# Side-chain preferences of a nanobody against a DUF3572 protein

The target is a DUF3572 domain-containing protein from Kaustia mangrovi, and the sequence used may represent a single domain of it.

Target sequence: MRKTTAMTAESAEILALRALQFLASDPERLGRFLAATGTGPEDLKARAGDPTFLGSVLDHLLQDESLIFLFAETENISPATPEAARRMLPGGLPLAEG

The binder is a nanobody of 113 residues, with this starting sequence: QVQLVESGGGLVQPGRSLRLSCAASGYTIENQFLAWYRQAPGKQRELVASILVIGITNYADSVKGRFTISRDNGKNTVYLQMNSLKPEDTAVYYCNVNSNDYWGQGTQVTVSS

Structure prediction before any mutation:
């Protein structure tokens, strides 16, 4: 069963928080994200409420096709949904697929 | 078999505080995405607060600085501390665990003179 949610700024923020939850549930995935974005563990807590930072969480997923598909399966959503969510969050241009 | 039981709602005056509780049974909330939503009459349901597995919290702009989400894994319970309540906070508040399947039945919060 597929879930369909209208993409708004709020639903994009929620999806990005769930993406952060997904990364944080696996120490290797979280560590790679923190290293890739130059984010320290203390900074992570302070920045998780920032929509620009939430955009960077989705950017990290969008650079790894197998990670996108695994996240989408976990969330029971289309693999295209993370990109749609990214466009609703601040932080600049879509990644290379754009 | 999963049950979420919300409590702590009520009628209060502006500026007062309430603490909502959501006790889970049949499901362990540790390591789960936990959230509180609210829905006022005639409005869409909105996310109020969430807490991730590593303790990171997020809040709607309208409640930042006034509301605090927390959890007690030992009691398998998630909380929403609501301070400085405003009439605009009037809504049914819903507990949600792992956003896919598990919702509470809601608890009414009414803030009125």
């Amino acid at each position: 069963m597929r879930k369909t949610t209208a993409m708004t700024a709020e639903s994009a923020e929620i999806l990005a928080l769930r993406a952060l939850q997904f990364l944080a549930s696996d120490p290797e995935r979280l560590g790679r994200f923190l290293a890739a974005t130059g984010t320290g563990p203390e900074d992570l807590k302070a920045r998780a409420g920032d929509p620009t930072f939430l955009g960077s969480v989705l950017d990290h997923l969008l650079q790894d096709e197998s990670l996108i598909f695994l996240f989408a399966e976990t969330e029971n959503i289309s693999p295209a949904t993370p990109e749609a969510a990214r466009r609703m969050l601040p932080g600049g241009l879509p990644l290379a697929e754009g | 078999q999963v049950q979420l039981v919300e409590s702590g709602g009520g009628l209060v005056q502006p500026g007062r505080s309430l603490r909502l509780s959501c006790a889970a049974s049949g499901y362990t909330i540790e390591n789960q995405f936990l959230a509180w939503y609210r829905q006022a009459p005639g409005k869409q349901r909105e996310l109020v607060a969430s807490i991730l597995v590593i303790g990171i919290t997020n809040y709607a702009d309208s409640v930042k600085g006034r509301f605090t989400i927390s959890r007690d894994n030992g009691k398998n319970t998630v909380y929403l501390q609501m301070n400085s309540l405003k009439p605009e906070d009037t809504a049914v508040y819903y507990c949600n665990v792992n956003s896919n399947d598990y919702w509470g039945q809601g608890t009414q919060v009414t803030v009125s003179s």

Residues are numbered sequentially along each chain, not by an antibody scheme. All structures and outcomes described here are computed predictions, and none has been tested experimentally.

The target site is helical. One stretch presents Glu10, Glu13, Ile14, Leu17, Arg18, Leu20, Gln21 and Ala24, and another contributes Leu44, Lys45, Ala48, Gly49 and Leu54. In the starting model, binder Phe33 of CDR1 rests on target Leu17, Arg18 and Gln21, while CDR2 spans both stretches. The backbones of binder Asn31 and Val53 hydrogen-bond to target Gln21.

## CDR2 along target Leu17 and Leu20

Changing binder Asn58 to Tyr and Asn98 to Asp puts the design far ahead of the start in the prediction. Asn58 lies against target Leu17; the longer tyrosine keeps that contact, reaches Gly49 and hydrogen-bonds to Glu13. Residue 98 only grazes target Arg18 in either form, so Tyr58 is the likelier contributor, although the changes are not separated. Both enter the working design, the baseline for subsequent changes.

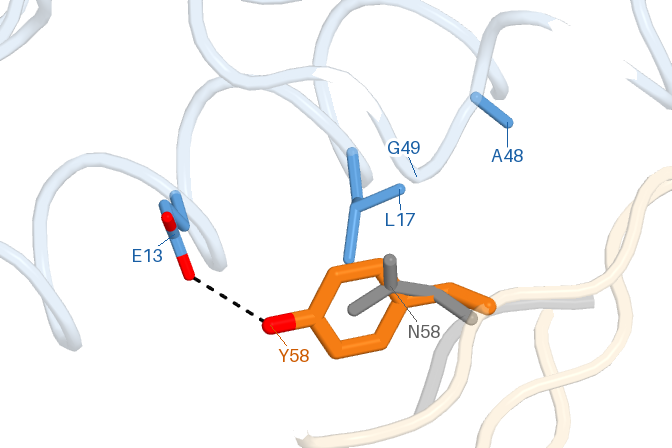
Asn58 to Tyr, with the old side chain gray, the new one orange, and target Glu13, Leu17 and Gly49 blue. The close-ups each come from a single predicted structure, whose polar contacts are dashed; the description keeps to bonds found in a majority of the models.

With Leu52 to Tyr and Ser99 to Gln, the design underperforms badly in silico. Leu52 sits against target Leu20 and Gln21, and Ser99 against target Arg18. Both replacements are larger, but no reliable pose emerges to show whether crowding is responsible. Neither is kept.

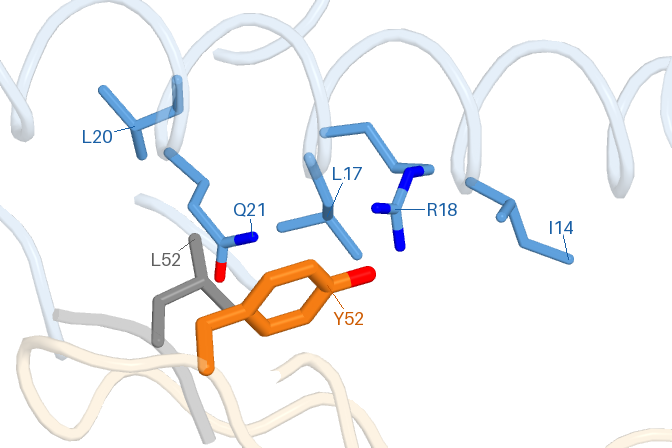
Leu52 to Tyr beside target Leu17, Leu20 and Gln21.

Ser50 to Val with Ile54 to Leu comes out ahead in the prediction, and both changes are carried forward. Serine hardly reaches target Leu17, whereas valine settles against it, plausibly giving that leucine a better nonpolar partner. Residue 54 remains peripheral, brushing target Leu30, Leu44, Lys45 and now Ala24.

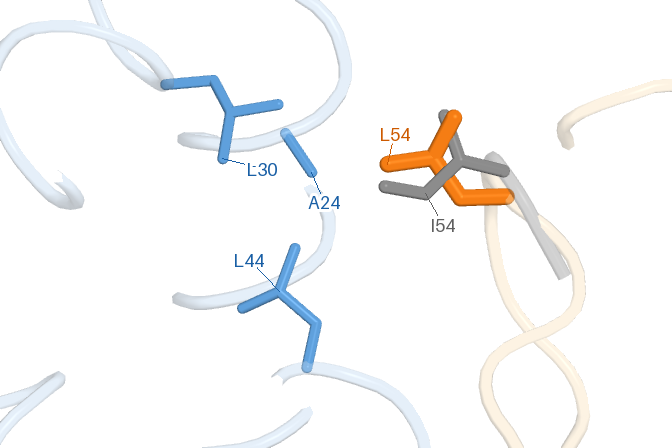
Ile54 to Leu near target Ala24, Leu30 and Leu44.

## The central surface around target Leu17 and Gln21

Phe33 to Leu and Val53 to Phe together fall far behind the working design in the prediction. Phe33 covers target Leu17, Arg18 and Gln21, while Val53 meets target Gln21 and Ala24. The variant cannot be placed confidently, leaving it unclear whether the lost ring or the added one matters more.

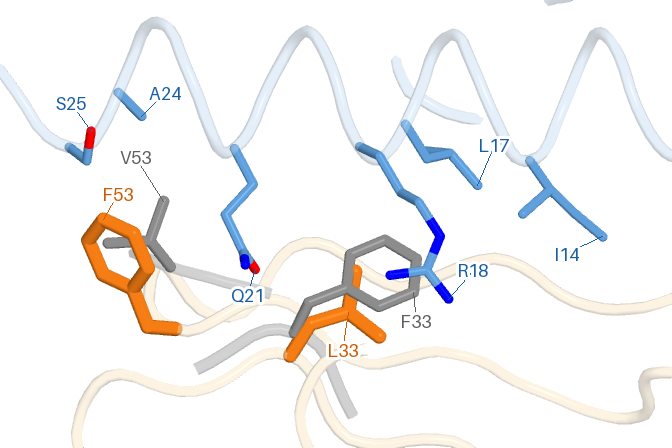
Phe33 to Leu and Val53 to Phe, with target Leu17, Arg18, Gln21 and Ala24.

A design carrying Tyr58 to Val and Asp98 to Trp underperforms by a wide margin in silico, with no dependable pose. Valine cannot reproduce the tyrosine's hydrogen bond to target Glu13 and is probably too short to span Leu17, Gly49 and Leu54. Tryptophan also removes a negative charge near target Arg18.

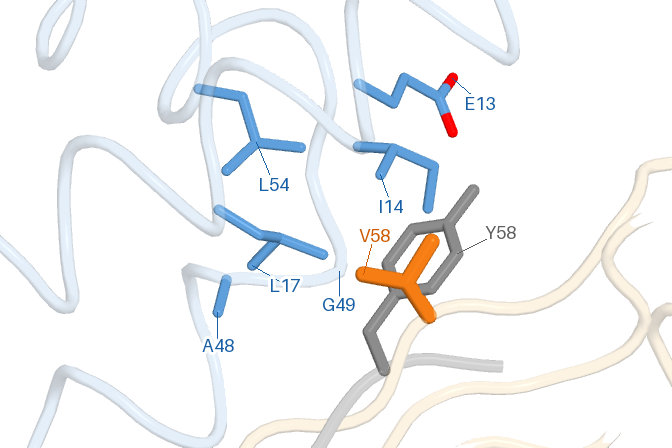
Tyr58 to Val among target Glu13, Leu17, Gly49 and Leu54.

Combining Leu52 to Phe, Val53 to Leu and Asp98 to Ile leaves the design far behind in the prediction. Two side chains that touch target Gln21 grow at once, and the acid near target Arg18 disappears. The resulting pose is too uncertain to distinguish these effects.

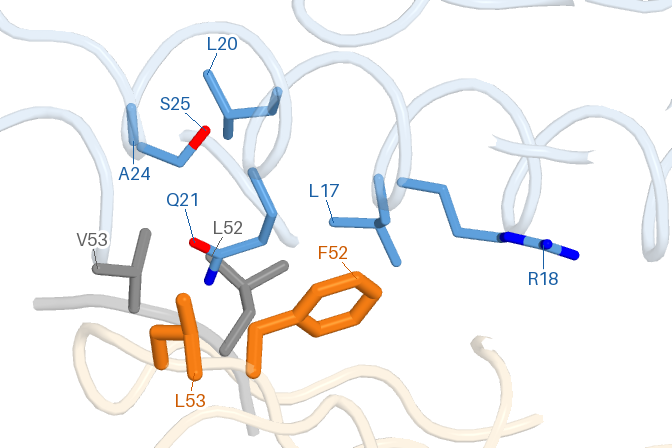
Leu52 to Phe and Val53 to Leu, with target Leu20, Gln21 and Ala24.

## From target Gln21 toward Leu44 and Lys45

Phe33 to Ala paired with Ile56 to Leu underperforms heavily in silico, and the working design stands. No trustworthy complex is obtained. Alanine gives up the ring that covers target Leu17, Arg18 and Gln21, a more drastic change than exchanging isomers against target Leu20 and Leu44.

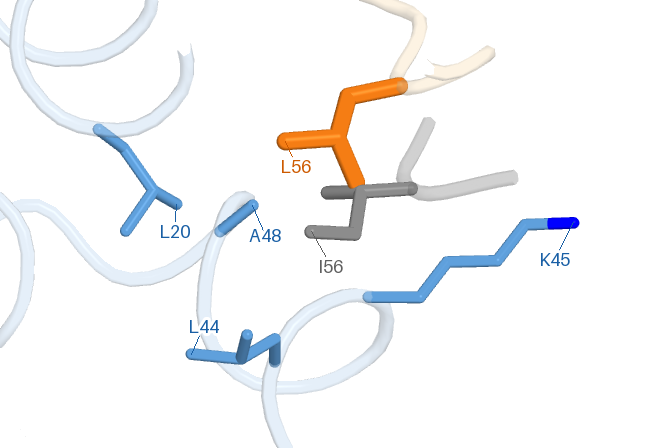
Ile56 to Leu facing target Leu20, Leu44 and Lys45.

Val53 to Ile, Gly55 to Asp and Ile56 to Leu jointly outperform the working design in silico, and all three are adopted. Ile53 retains the backbone hydrogen bond to target Gln21 and extends its packing to Ser25. Leu56 adds target Lys45 to the contacts with Leu20 and Leu44. Asp55 complements that lysine's charge but, like glycine, scarcely meets it. Elsewhere, a close approach between like charges, binder Glu46 and target Glu10, disappears. No single change can be credited, but the tolerance of Leu56 here points to Ala33 as the previous design's problem.

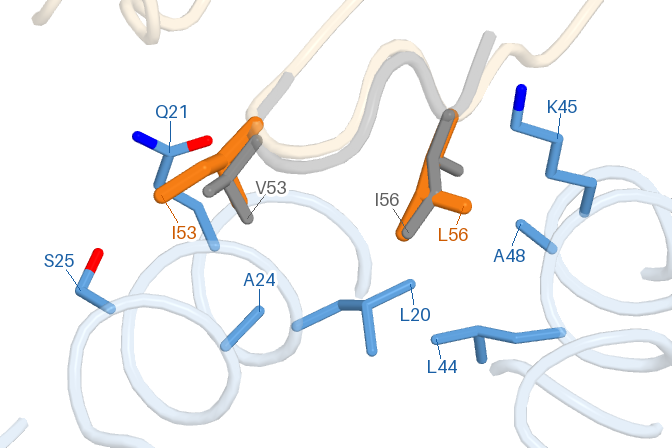
Ile56 to Leu and Val53 to Ile, with target Gln21, Ser25, Leu44 and Lys45.

Changing Leu56 to Trp and Ser99 to His sets the design behind in the prediction, so neither is retained. Tryptophan keeps target Leu20, Leu44 and Lys45 and adds Ala24. Histidine, like serine, only skims target Arg18, and it also brushes Glu75. These contacts do not explain the decline.

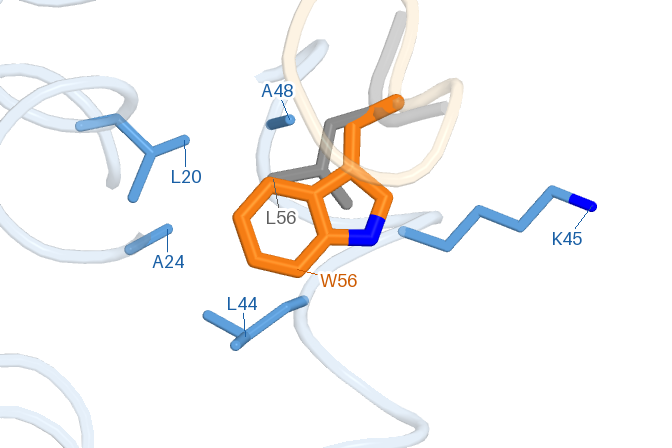
Leu56 to Trp beside target Leu20, Ala24, Leu44 and Lys45.

## The target helix from Glu10 to Gln21

Phe33 to Ile with Leu52 to Phe trails the working design by a large margin in silico. The pose shifts: Ile33 holds only target Arg18, and Phe52 leaves target Leu20 to lie on Leu17, Arg18 and Gln21. The new ring may be drawn into the space that Phe33 vacates. Binder Tyr58 gains a hydrogen bond to target Glu10, but binder Asn31 and Leu47 lose their backbone bonds to the target, and Val50 loses its packing.

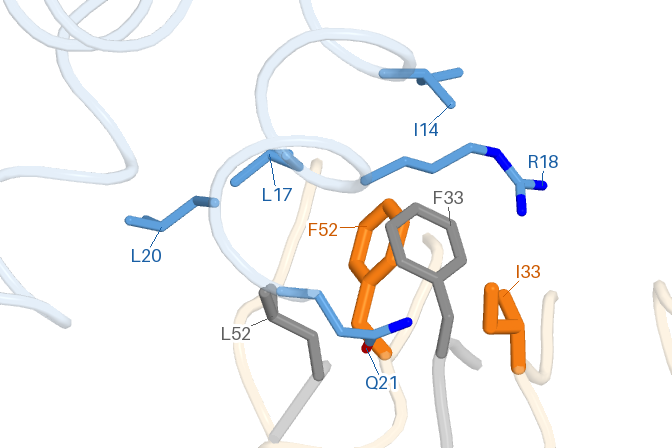
Leu52 to Phe and Phe33 to Ile, with target Leu17, Arg18, Leu20 and Gln21.

The prediction places Phe33 to Ser, Tyr58 to Phe and Ser99 to Asp far behind, without a credible pose. Ser99 makes little contact to begin with. The other changes remove the ring over target Leu17 and the hydroxyl suited to target Glu13, and either loss could contribute.

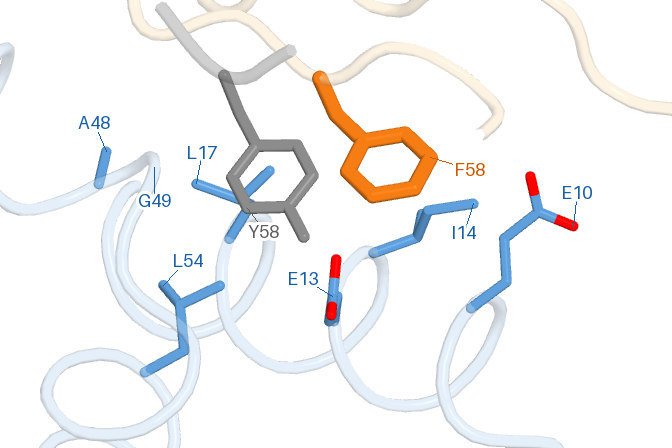
Tyr58 to Phe near target Glu13, Leu17, Gly49 and Leu54.

With Val50 to Ser, Tyr58 to His and Ser99 to Asn, the design underperforms in silico and is set aside. Ser50 largely releases target Leu17. His58 keeps target Leu17 and Gly49 but loses Leu54 and the Glu13 hydrogen bond, and binder Glu46 again approaches target Glu10. Closer contact between Asn99 and target Arg18 apparently fails to compensate.

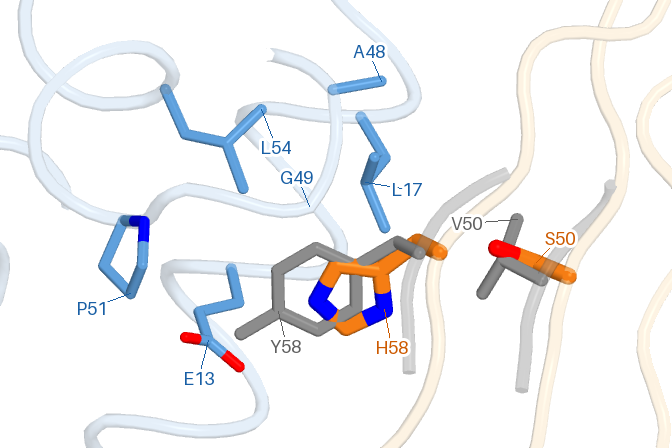
Tyr58 to His and Val50 to Ser, with target Glu13, Leu17, Gly49 and Leu54.

## The surface between target Leu17 and Ala48

Asp55 to Asn, Leu56 to Pro and Tyr58 to Ser come out far behind in the prediction, and the binding geometry is unresolved. Asp55 is a marginal contact. Proline may distort the segment facing target Leu20, Leu44 and Lys45, while serine lacks the tyrosine's reach toward target Glu13 and Leu54.

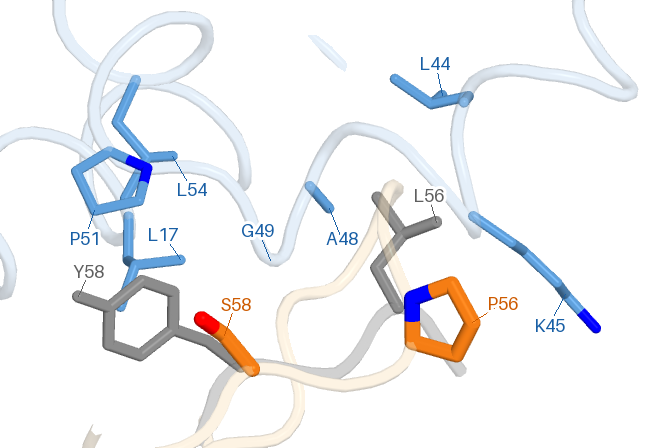
Tyr58 to Ser and Leu56 to Pro, laid onto the earlier design's pose, with target Leu17, Leu44, Lys45 and Leu54.

Leu52 to Tyr together with Ile53 to Phe underperforms the working design in silico. Tyr52 adds packing on target Leu17 and Ala48, plus a hydrogen bond to the latter's backbone. Phe53 trades target Ser25 for Leu20, Leu30 and Leu44, while binder Leu56 moves from target Leu20 to Ala48. The rings can evidently be accommodated, but perhaps at the expense of a better aliphatic fit.

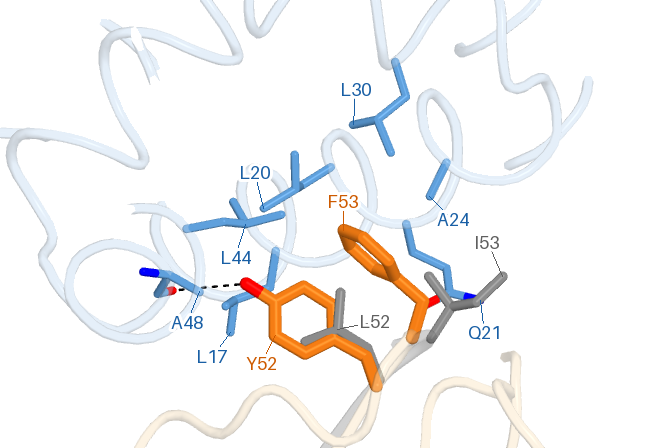
Ile53 to Phe and Leu52 to Tyr, with target Leu20, Gln21, Leu44 and Ala48.

Changing Phe33 to Asn and Val50 to Ser drops the design far behind in the prediction. Both original side chains lie on target Leu17, which smaller polar groups would probably cover poorly. There is no reliable pose to confirm this.

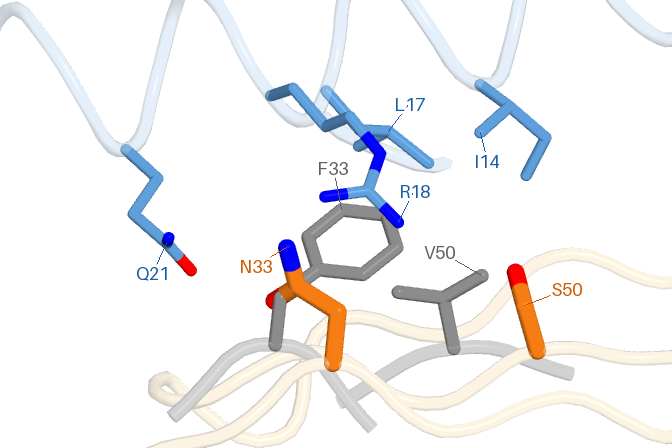
Phe33 to Asn and Val50 to Ser beside target Ile14, Leu17, Arg18 and Gln21.

Phe33 to Gly with Leu56 to Tyr underperforms severely in silico and yields no convincing complex. Glycine leaves no side chain to cover target Leu17, Arg18 and Gln21, and tyrosine adds bulk where leucine meets target Leu20, Leu44 and Lys45. Either could be costly.

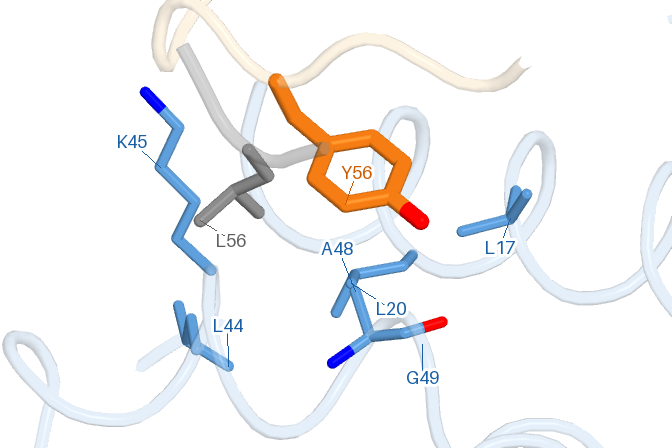
Leu56 to Tyr near target Leu20, Leu44, Lys45 and Ala48.

## The interface as a whole

The best design overall carries Ser50 to Val, Val53 to Ile, Ile54 to Leu, Gly55 to Asp, Ile56 to Leu, Asn58 to Tyr and Asn98 to Asp. It comes out far ahead of the start, with a confidently predicted interface.

Its sequence is: QVQLVESGGGLVQPGRSLRLSCAASGYTIENQFLAWYRQAPGKQRELVAVILILDLTYYADSVKGRFTISRDNGKNTVYLQMNSLKPEDTAVYYCNVDSNDYWGQGTQVTVSS

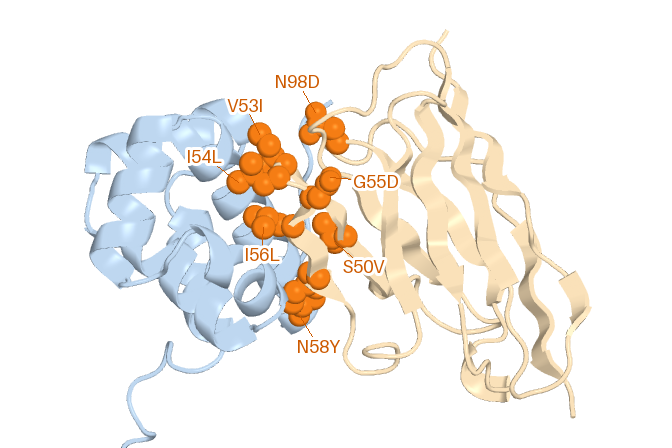
The final complex, with the target pale blue, the binder pale orange and side chains that differ from the start as orange spheres.

The predictions favor nonpolar cover for target Leu17 and Leu20, edged by hydrogen bonds. On the binder, this means phenylalanine at 33, valine at 50, and aliphatic side chains at 52, 53 and 56. Position 58 favors tyrosine, which both packs and bonds to target Glu13. Binder Asn31 and Ile53 offer backbone hydrogen bonds to target Gln21, as binder Leu47 does to target Glu10. Binder Asp98 forms a salt bridge with target Arg18 in the final model, although that contact is slight in earlier ones.

The predictions disfavor designs that replace Phe33 or Tyr58, return position 50 to serine, or put aromatic rings at 52, 53 or 56, even where these add contacts. Because every design combines changes, these position-by-position preferences remain inferences.